A proline flanked by glycines sits in a loop of the target, a phosphohistidine phosphatase from Streptosporangiales, beside a helical surface that mixes acidic and nonpolar side chains. The design set against this site is a 63-residue minibinder with two helices and an acidic N-terminal tail.

Target sequence, possibly one domain of the protein: MNTLIVLRHAKAAHVPGLADRQRPLTDRGEGDAGRAGDTLKSLGFSPDLVLCSPSERTRRTAELALAELSPDAPVHIETDIYEAYPDELVELIRRTGDEVSTLLLVGHNPGVHELVVSLTLARDLDKFPPGAFAVIETTEAWPDLGPGDGRLTHRWNPKD

Starting binder: EEEDEDDEDDTIEEVKFIVEITIRFFEVVRKRYANNPEKAKKIIEKLKYYYLKKLKKLLKLLS

Predicted structure:
Amino acid sequence: MNTLIVLRHAKAAHVPGLADRQRPLTDRGEGDAGRAGDTLKSLGFSPDLVLCSPSERTRRTAELALAELSPDAPVHIETDIYEAYPDELVELIRRTGDEVSTLLLVGHNPGVHELVVSLTLARDLDKFPPGAFAVIETTEAWPDLGPGDGRLTHRWNPKD
Amino acid sequence: EEEDEDDEDDTIEEVKFIVEITIRFFEVVRKRYANNPEKAKKIIEKLKYYYLKKLKKLLKLLS
């Protein structure tokens, strides 16, 4: 049994003149990122490995979420997550070693939203707002993971 | 009122993205499940329904 946790970066500020990759979280976004981590911890999850987009908003989201959840988990900065199509995210996930039982991926919409839809075929996931997470379980080994192979077991939105 | 919950997206750019991922996933599913056509068919039909519905909503926003 493998567990994939998909986390969309929390709400980020729009700062005129600032490059997109450098956009920081808002105060609300920082709070939401921490709450996402606290919620995952209360559900009993402990990521073994984190794949994170290089942008400021994803890195800060991961930092805040992991602080109490899994502070010692290795964090791999993966440039390919930034602006990735969901099939490219699947390919990245498929490279995960078999020693990893719980993988956390921190990325961006629309890619991460459509990743969750494609893996689970969930019919009622119309929104995946900033700071939301989805927990997906699969009986497939990471290299064998593909569309339809996951079961959506938990979802959380910061406004819920 | 409220701050925007999502990143700023151009509706035209979102349409382009949905079309591209639809093409990509049909190719991925056909290749991955070549030996299991019933599973491939089920996955393709569910993704098609989802993405057609999403495209219809987006196209209304462009009118």

All structures and binding effects here are model predictions, so experiments might show something different. Each mutant carries one mutation in the binder and is compared with the running best, which is initially the starting design.

## Mutant 1: I43K

Taken alone, the I43K variant is predicted to bind far less tightly than the running best. Ile43, on the binder's second helix, rests against the target's Leu121 and Pro147. With lysine there, the complex cannot be placed with confidence. A charged group between these nonpolar residues would probably give up water with little in return.

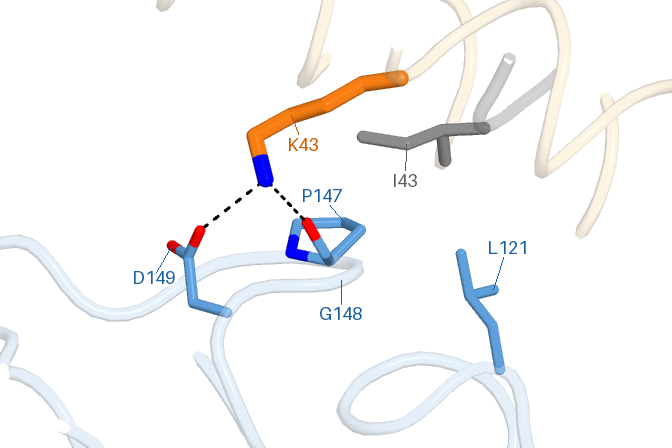
I43K beside target Leu121, Pro147 and Asp149, with the old side chain gray, the new one orange and target residues blue. These views use one predicted model apiece and draw its polar contacts as dashes; only those that persist from model to model count as bonds in the text.

## Mutant 2: V28F

The predicted affinity flag for V28F points down. Val28, on the binder's first helix, touches target Pro147. The phenylalanine mutant has no reliable bound arrangement to inspect. Both side chains are nonpolar, so size or shape is the likelier problem: a ring may not fit where the compact valine does.

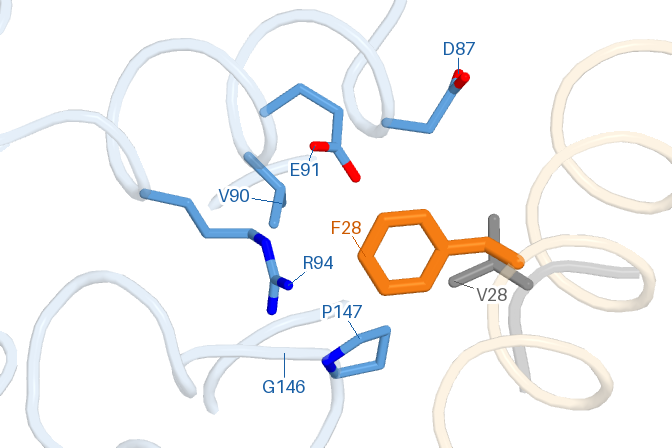
V28F with target Asp87, Val90, Arg94 and Pro147.

## Mutant 3: Y51L

In summary, Y51L moves predicted binding downward. The binder's Tyr51, on the second helix, lies against target Glu114 and hydrogen bonds to it. Leucine has neither the hydroxyl nor the ring's reach, and its placement is uncertain. Losing the hydrogen bond may matter, though the mutation does not separate that from shape.

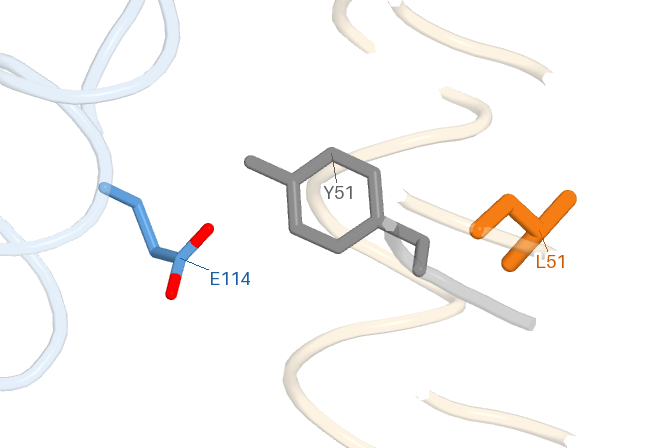
Y51L with target Glu114.

## Mutant 4: I43D

The computed binding call for I43D is a loss. Aspartate replaces the isoleucine that meets target Leu121 and Pro147, and again no trustworthy complex emerges. The drop is smaller than with lysine, but both charges fare poorly, which suggests that this spot needs a hydrophobic side chain.

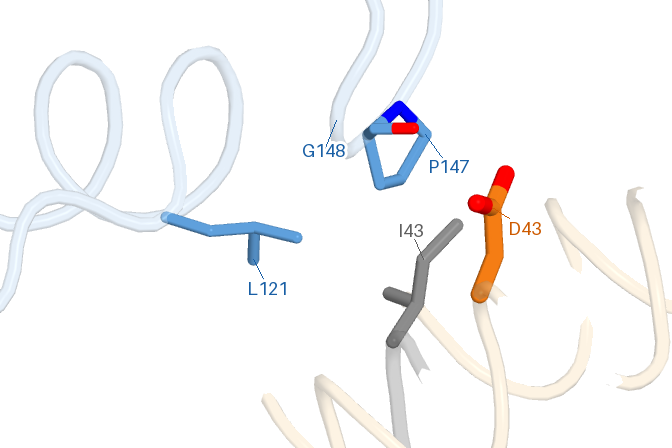
I43D with target Leu121, Pro147 and Gly148.

## Mutant 5: Y33K

On its own, Y33K is expected to bind less tightly than the running best. Tyr33, on the binder's first helix, hydrogen bonds to the target's Asp149 and to the backbone of Pro147. Lysine forms a salt bridge with Asp149 but drops the backbone bond. The neighbouring binder Arg32 also loses its hold on target Asp144, Gly146 and Asp149, and comes against Arg94. The new charge pair apparently cannot replace that network.

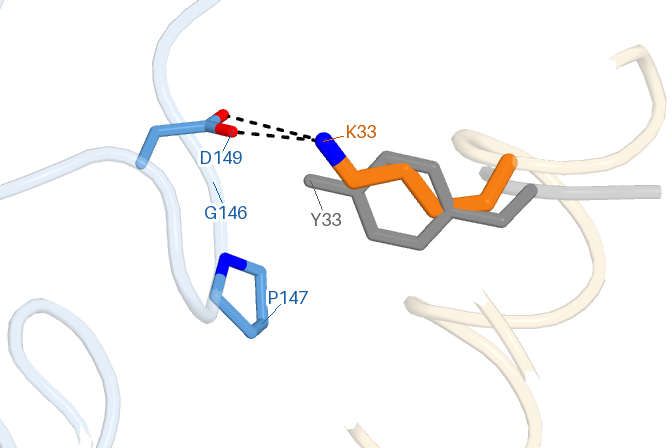
Y33K with target Gly146, Pro147 and Asp149.

## Mutant 6: Y33F

For Y33F, the modelled affinity flag is down. Phenylalanine keeps the ring of binder Tyr33 and removes only its hydroxyl. The hydrogen bonds to the target go, leaving a faint brush with Pro147. Together with Y33K, this suggests that the hydroxyl, held in place by the ring, is what suits this loop.

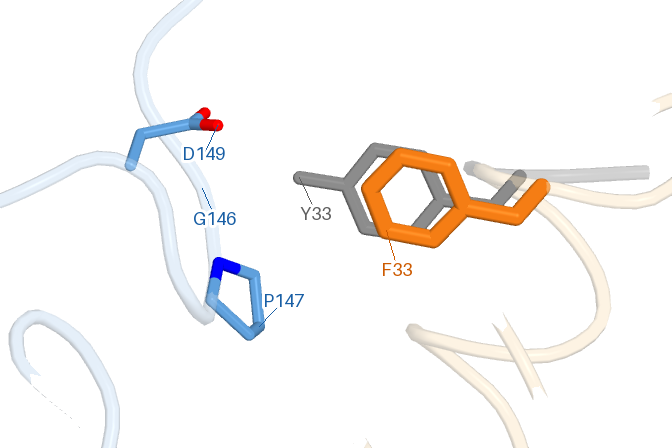
Y33F with target Gly146, Pro147 and Asp149.

## Mutant 7: Y50F

The predicted direction of binding for Y50F is downward. Tyr50, on the binder's second helix, lies against target Glu114 and Val117 and hydrogen bonds to the glutamate. Without the hydroxyl, the binder's position becomes uncertain. A ring with a polar tip plausibly suits this border between charged and nonpolar surface.

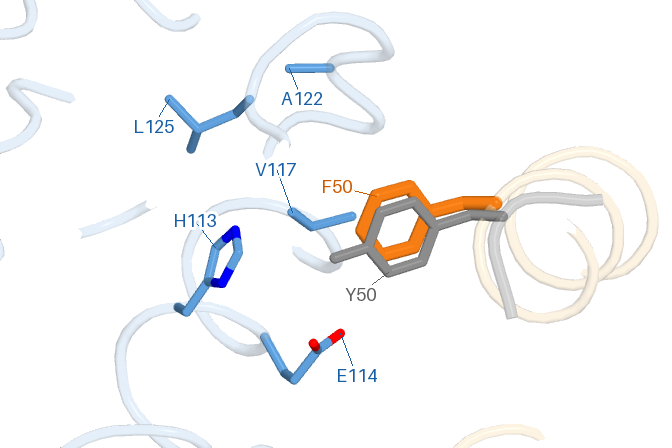
Y50F with target His113, Glu114 and Val117.

## Mutant 8: K54R

The call for K54R is a loss of predicted affinity. Lys54, on the binder's second helix, forms a salt bridge with target Glu114, and arginine does the same. The contacts do not explain the difference, but keeping a charge pair evidently does not guarantee an equivalent design.

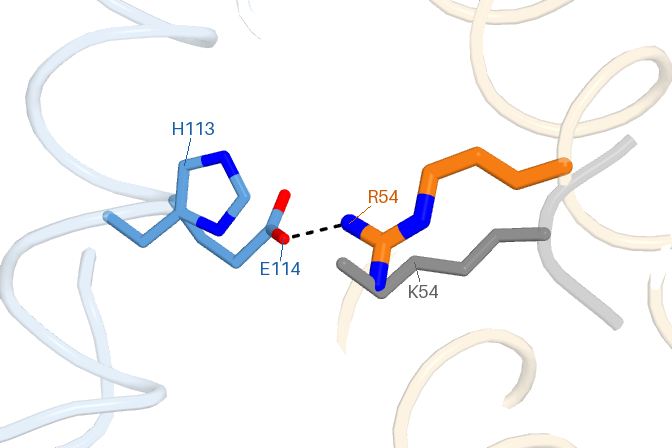
K54R with target His113 and Glu114.

## Mutant 9: R32Y

Taken alone, the R32Y variant is predicted to bind far more tightly than the running best. Arg32, on the binder's first helix, contacts target Asp144 and Gly146 and pairs with Asp149, but sits close to the like charge of Arg94. Tyrosine instead settles against target Val90, Arg94, Gly146 and Pro147 and hydrogen bonds to Glu91. Relieving repulsion while covering nonpolar surface probably outweighs the lost salt bridge.

The binder also shifts. Its Glu14 and Ile21 reach target Pro110 and its Val28 meets Asp87, while its Phe25 leaves Pro86, Asp87 and Pro147. R32Y is carried forward in the new running best.

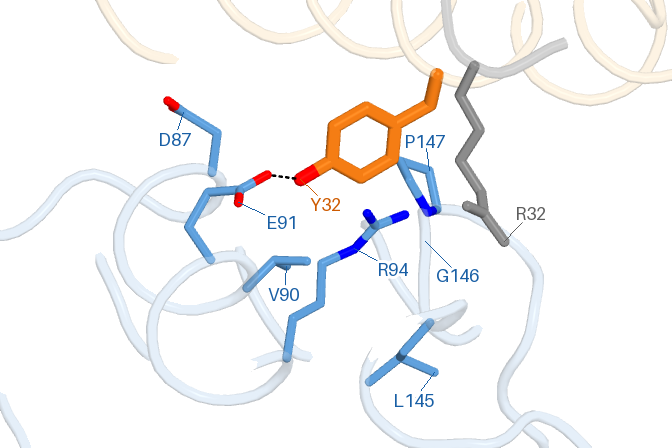
R32Y with target Val90, Glu91, Arg94, Gly146 and Pro147.

## Mutant 10: E14R

E14R is flagged as down in predicted affinity. Glu14, early in the binder's first helix, touches target Pro110, whereas arginine finds no lasting partner. The binder moves, and its Ile21, Leu47 and Tyr50 lose contact with target Pro110, Val117 and Glu114, respectively. These losses may outweigh a new salt bridge from binder Glu2 to target Lys159 and the return of binder Phe25 to Pro86 and Asp87.

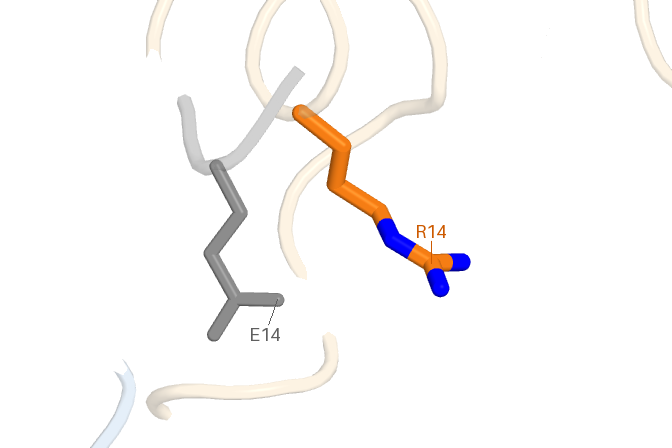
E14R, with the old binder laid onto the new pose and no target residue close enough to draw.

## Mutant 11: F17I

In summary, computed binding goes downward with F17I. Phe17, on the binder's first helix, lies against target Tyr85 and Pro110. Isoleucine only grazes Pro110. Binder Phe25 regains target Pro86 and Pro147, but binder Glu14 and Leu47 slip from Pro110 and Val117. A flat aromatic ring probably spans the target's tyrosine and proline better than a shorter, branched chain can.

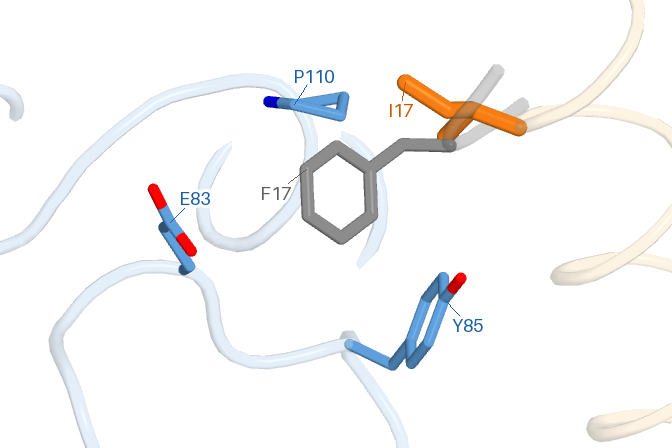
F17I with target Glu83, Tyr85 and Pro110.

## Mutant 12: E2Y

The predicted binding call for E2Y is essentially no change. Glu2, in the binder's tail, has no persistent partner, and tyrosine merely skims target Arg28. A salt bridge appears between binder Asp7 and target Lys159 without evident benefit, perhaps because the tail is mobile. The mutation is not kept.

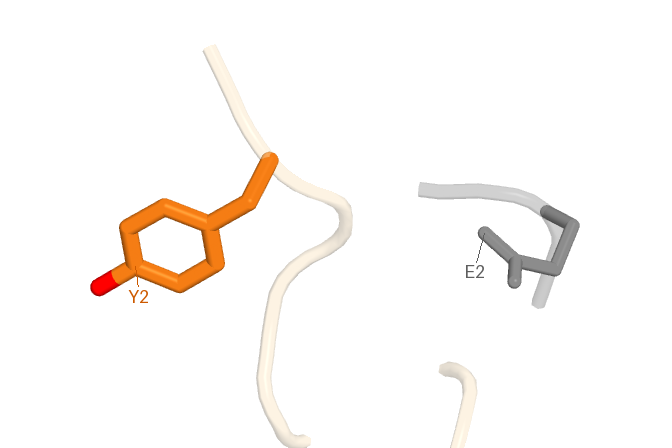
E2Y, with the old binder laid onto the new pose and no target residue near enough to show.

## Mutant 13: D10S

By itself, D10S is expected to bind less tightly than the running best. Asp10, in the binder's loop before the first helix, forms a salt bridge with target Arg23, and serine makes no stable contact. The binder shifts, its Glu14 leaving target Pro110 and its Ile21 leaving Tyr85 and Pro110, although its Phe25, Tyr33 and Tyr51 gain contacts. Either the lost charge pair or the movement could be responsible.

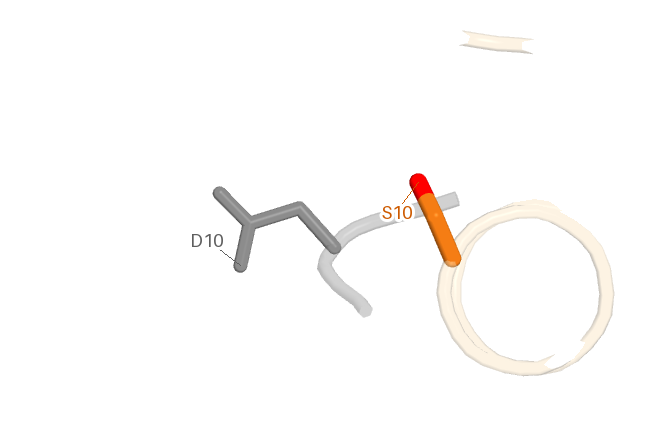
D10S, with the old binder laid onto the new pose and no target residue within drawing range.

## Mutant 14: F25L

The modelled affinity flag for F25L points up. Since R32Y, Phe25 on the binder's first helix has only grazed target Ser118. Leucine fits against both Ser118 and Pro86, so the smaller, more flexible side chain seems better matched to the space.

The binder shifts again, bringing its Tyr33 against target Gly146 and its Tyr51 against Glu114. Binder Glu14 leaves target Pro110, Leu47 leaves Val117, and Tyr50 gives up its hydrogen bond to Glu114, so none of these contacts appears indispensable. F25L joins R32Y in the running best.

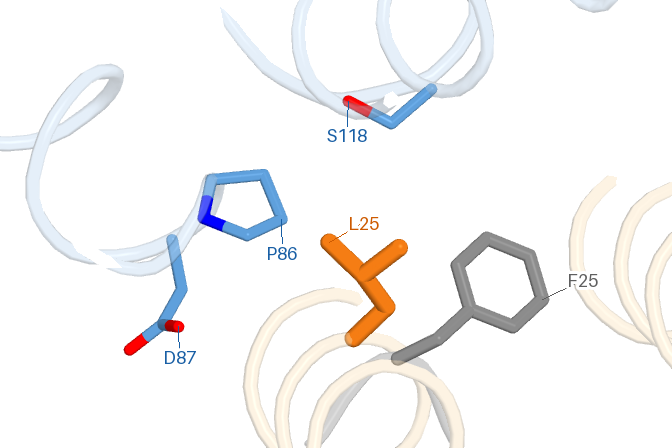
F25L with target Pro86, Asp87 and Ser118.

## Mutant 15: F17Y

Predicted binding moves in no clear direction with F17Y. Like the binder's Phe17, tyrosine rests against target Tyr85 and Pro110, and its hydroxyl adds no hydrogen bond to the target. Alongside F17I, this points to the ring as the useful feature. Phe17 stays.

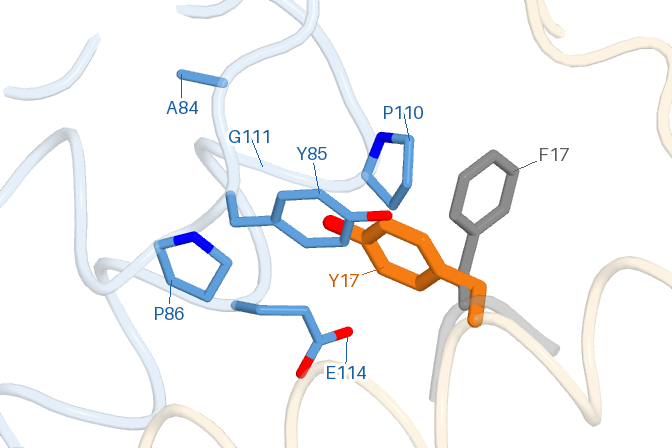
F17Y with target Tyr85, Pro86, Pro110 and Glu114.

## Mutant 16: K41E

The computed call for K41E is a loss of binding. Neither lysine nor glutamate at this position on the binder's second helix holds a contact with the target, and binder Ile18 even gains one with target Glu114. The contacts leave the result unexplained. Extra negative charge near an acidic site is one possible cause.

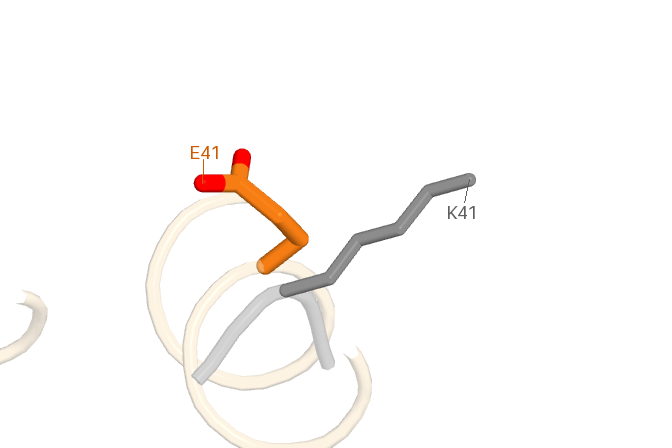
K41E, with no target residue close enough to draw.

## Mutant 17: L52I

Taken alone, the L52I variant is predicted to bind about as tightly as the running best. Neither side chain at this position on the binder's second helix engages the target consistently. An exchange of similar hydrophobic residues outside the interface plausibly matters little, and Leu52 stays.

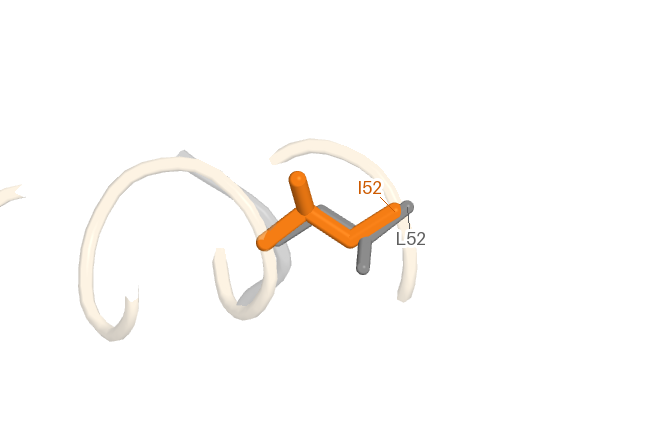
L52I, with no target residue near enough to show.

## Mutant 18: Y50E

For Y50E, the predicted affinity flag is down. The binder's Tyr50 now rests against target Val117, while glutamate makes only glancing contact with Arg123. Binder Leu47 gains target Ser118, but binder Ile43 loses Leu121. Glutamate probably covers the valine poorly and brings a like charge near target Glu114. With Y50F, this suggests that the ring and its neutral polar tip both have value.

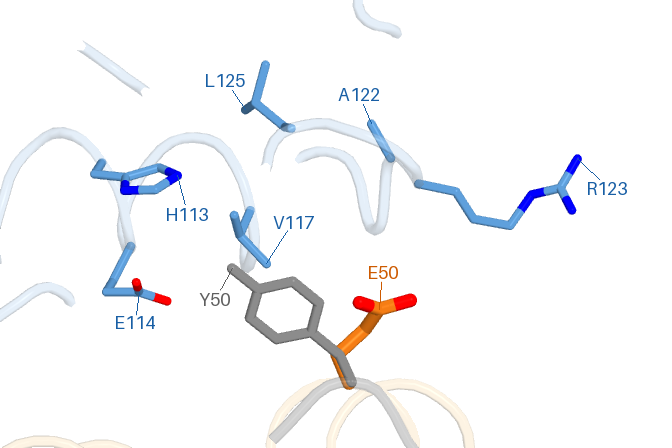
Y50E with target Glu114, Val117 and Arg123.

## The overall best

The best design carries R32Y and F25L. It is predicted to bind far better than the start, with a confidently modelled interface.

Final binder: EEEDEDDEDDTIEEVKFIVEITIRLFEVVRKYYANNPEKAKKIIEKLKYYYLKKLKKLLKLLS

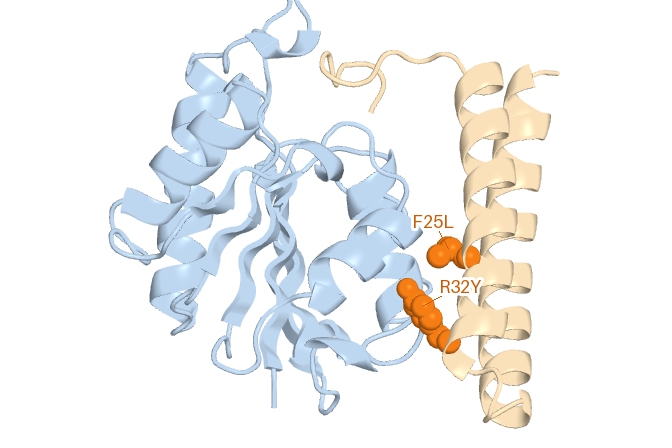
The whole final complex, with the target pale blue, the binder pale orange and the side chains that differ from the start as orange spheres.

## What the target wants

The predictions favor close, uncharged contact around the target's Pro147. The binder supplies a compact Val28, a hydrophobic Ile43 that also meets target Leu121, and Tyr33, whose hydroxyl bonds to the loop. The largest predicted gain comes from tyrosine at binder position 32, against target Val90 and Arg94. Its hydrogen bond to Glu91 is absent from the final model, so ring contact seems the more durable feature.

Along the first helix, the predictions favor an aromatic ring at binder position 17 for target Tyr85 and Pro110 and, with Tyr32 present, leucine at 25 for Pro86 and Ser118. On the second, they favor Tyr50 against target Val117, with Tyr51 and Lys54 facing Glu114. Binder Arg24 pairs with target Asp87 and Glu88, and binder Lys39 with Asp149, though neither position is tested.

The changes to avoid in the binder, according to the predictions, are a charge at 43, a bulky ring at 28, a positive charge at 32 beside target Arg94, and removal of the tyrosine hydroxyls at 33, 50 and 51. They also favor keeping Asp10, Glu14 and Lys41, for reasons that the final contacts do not reveal.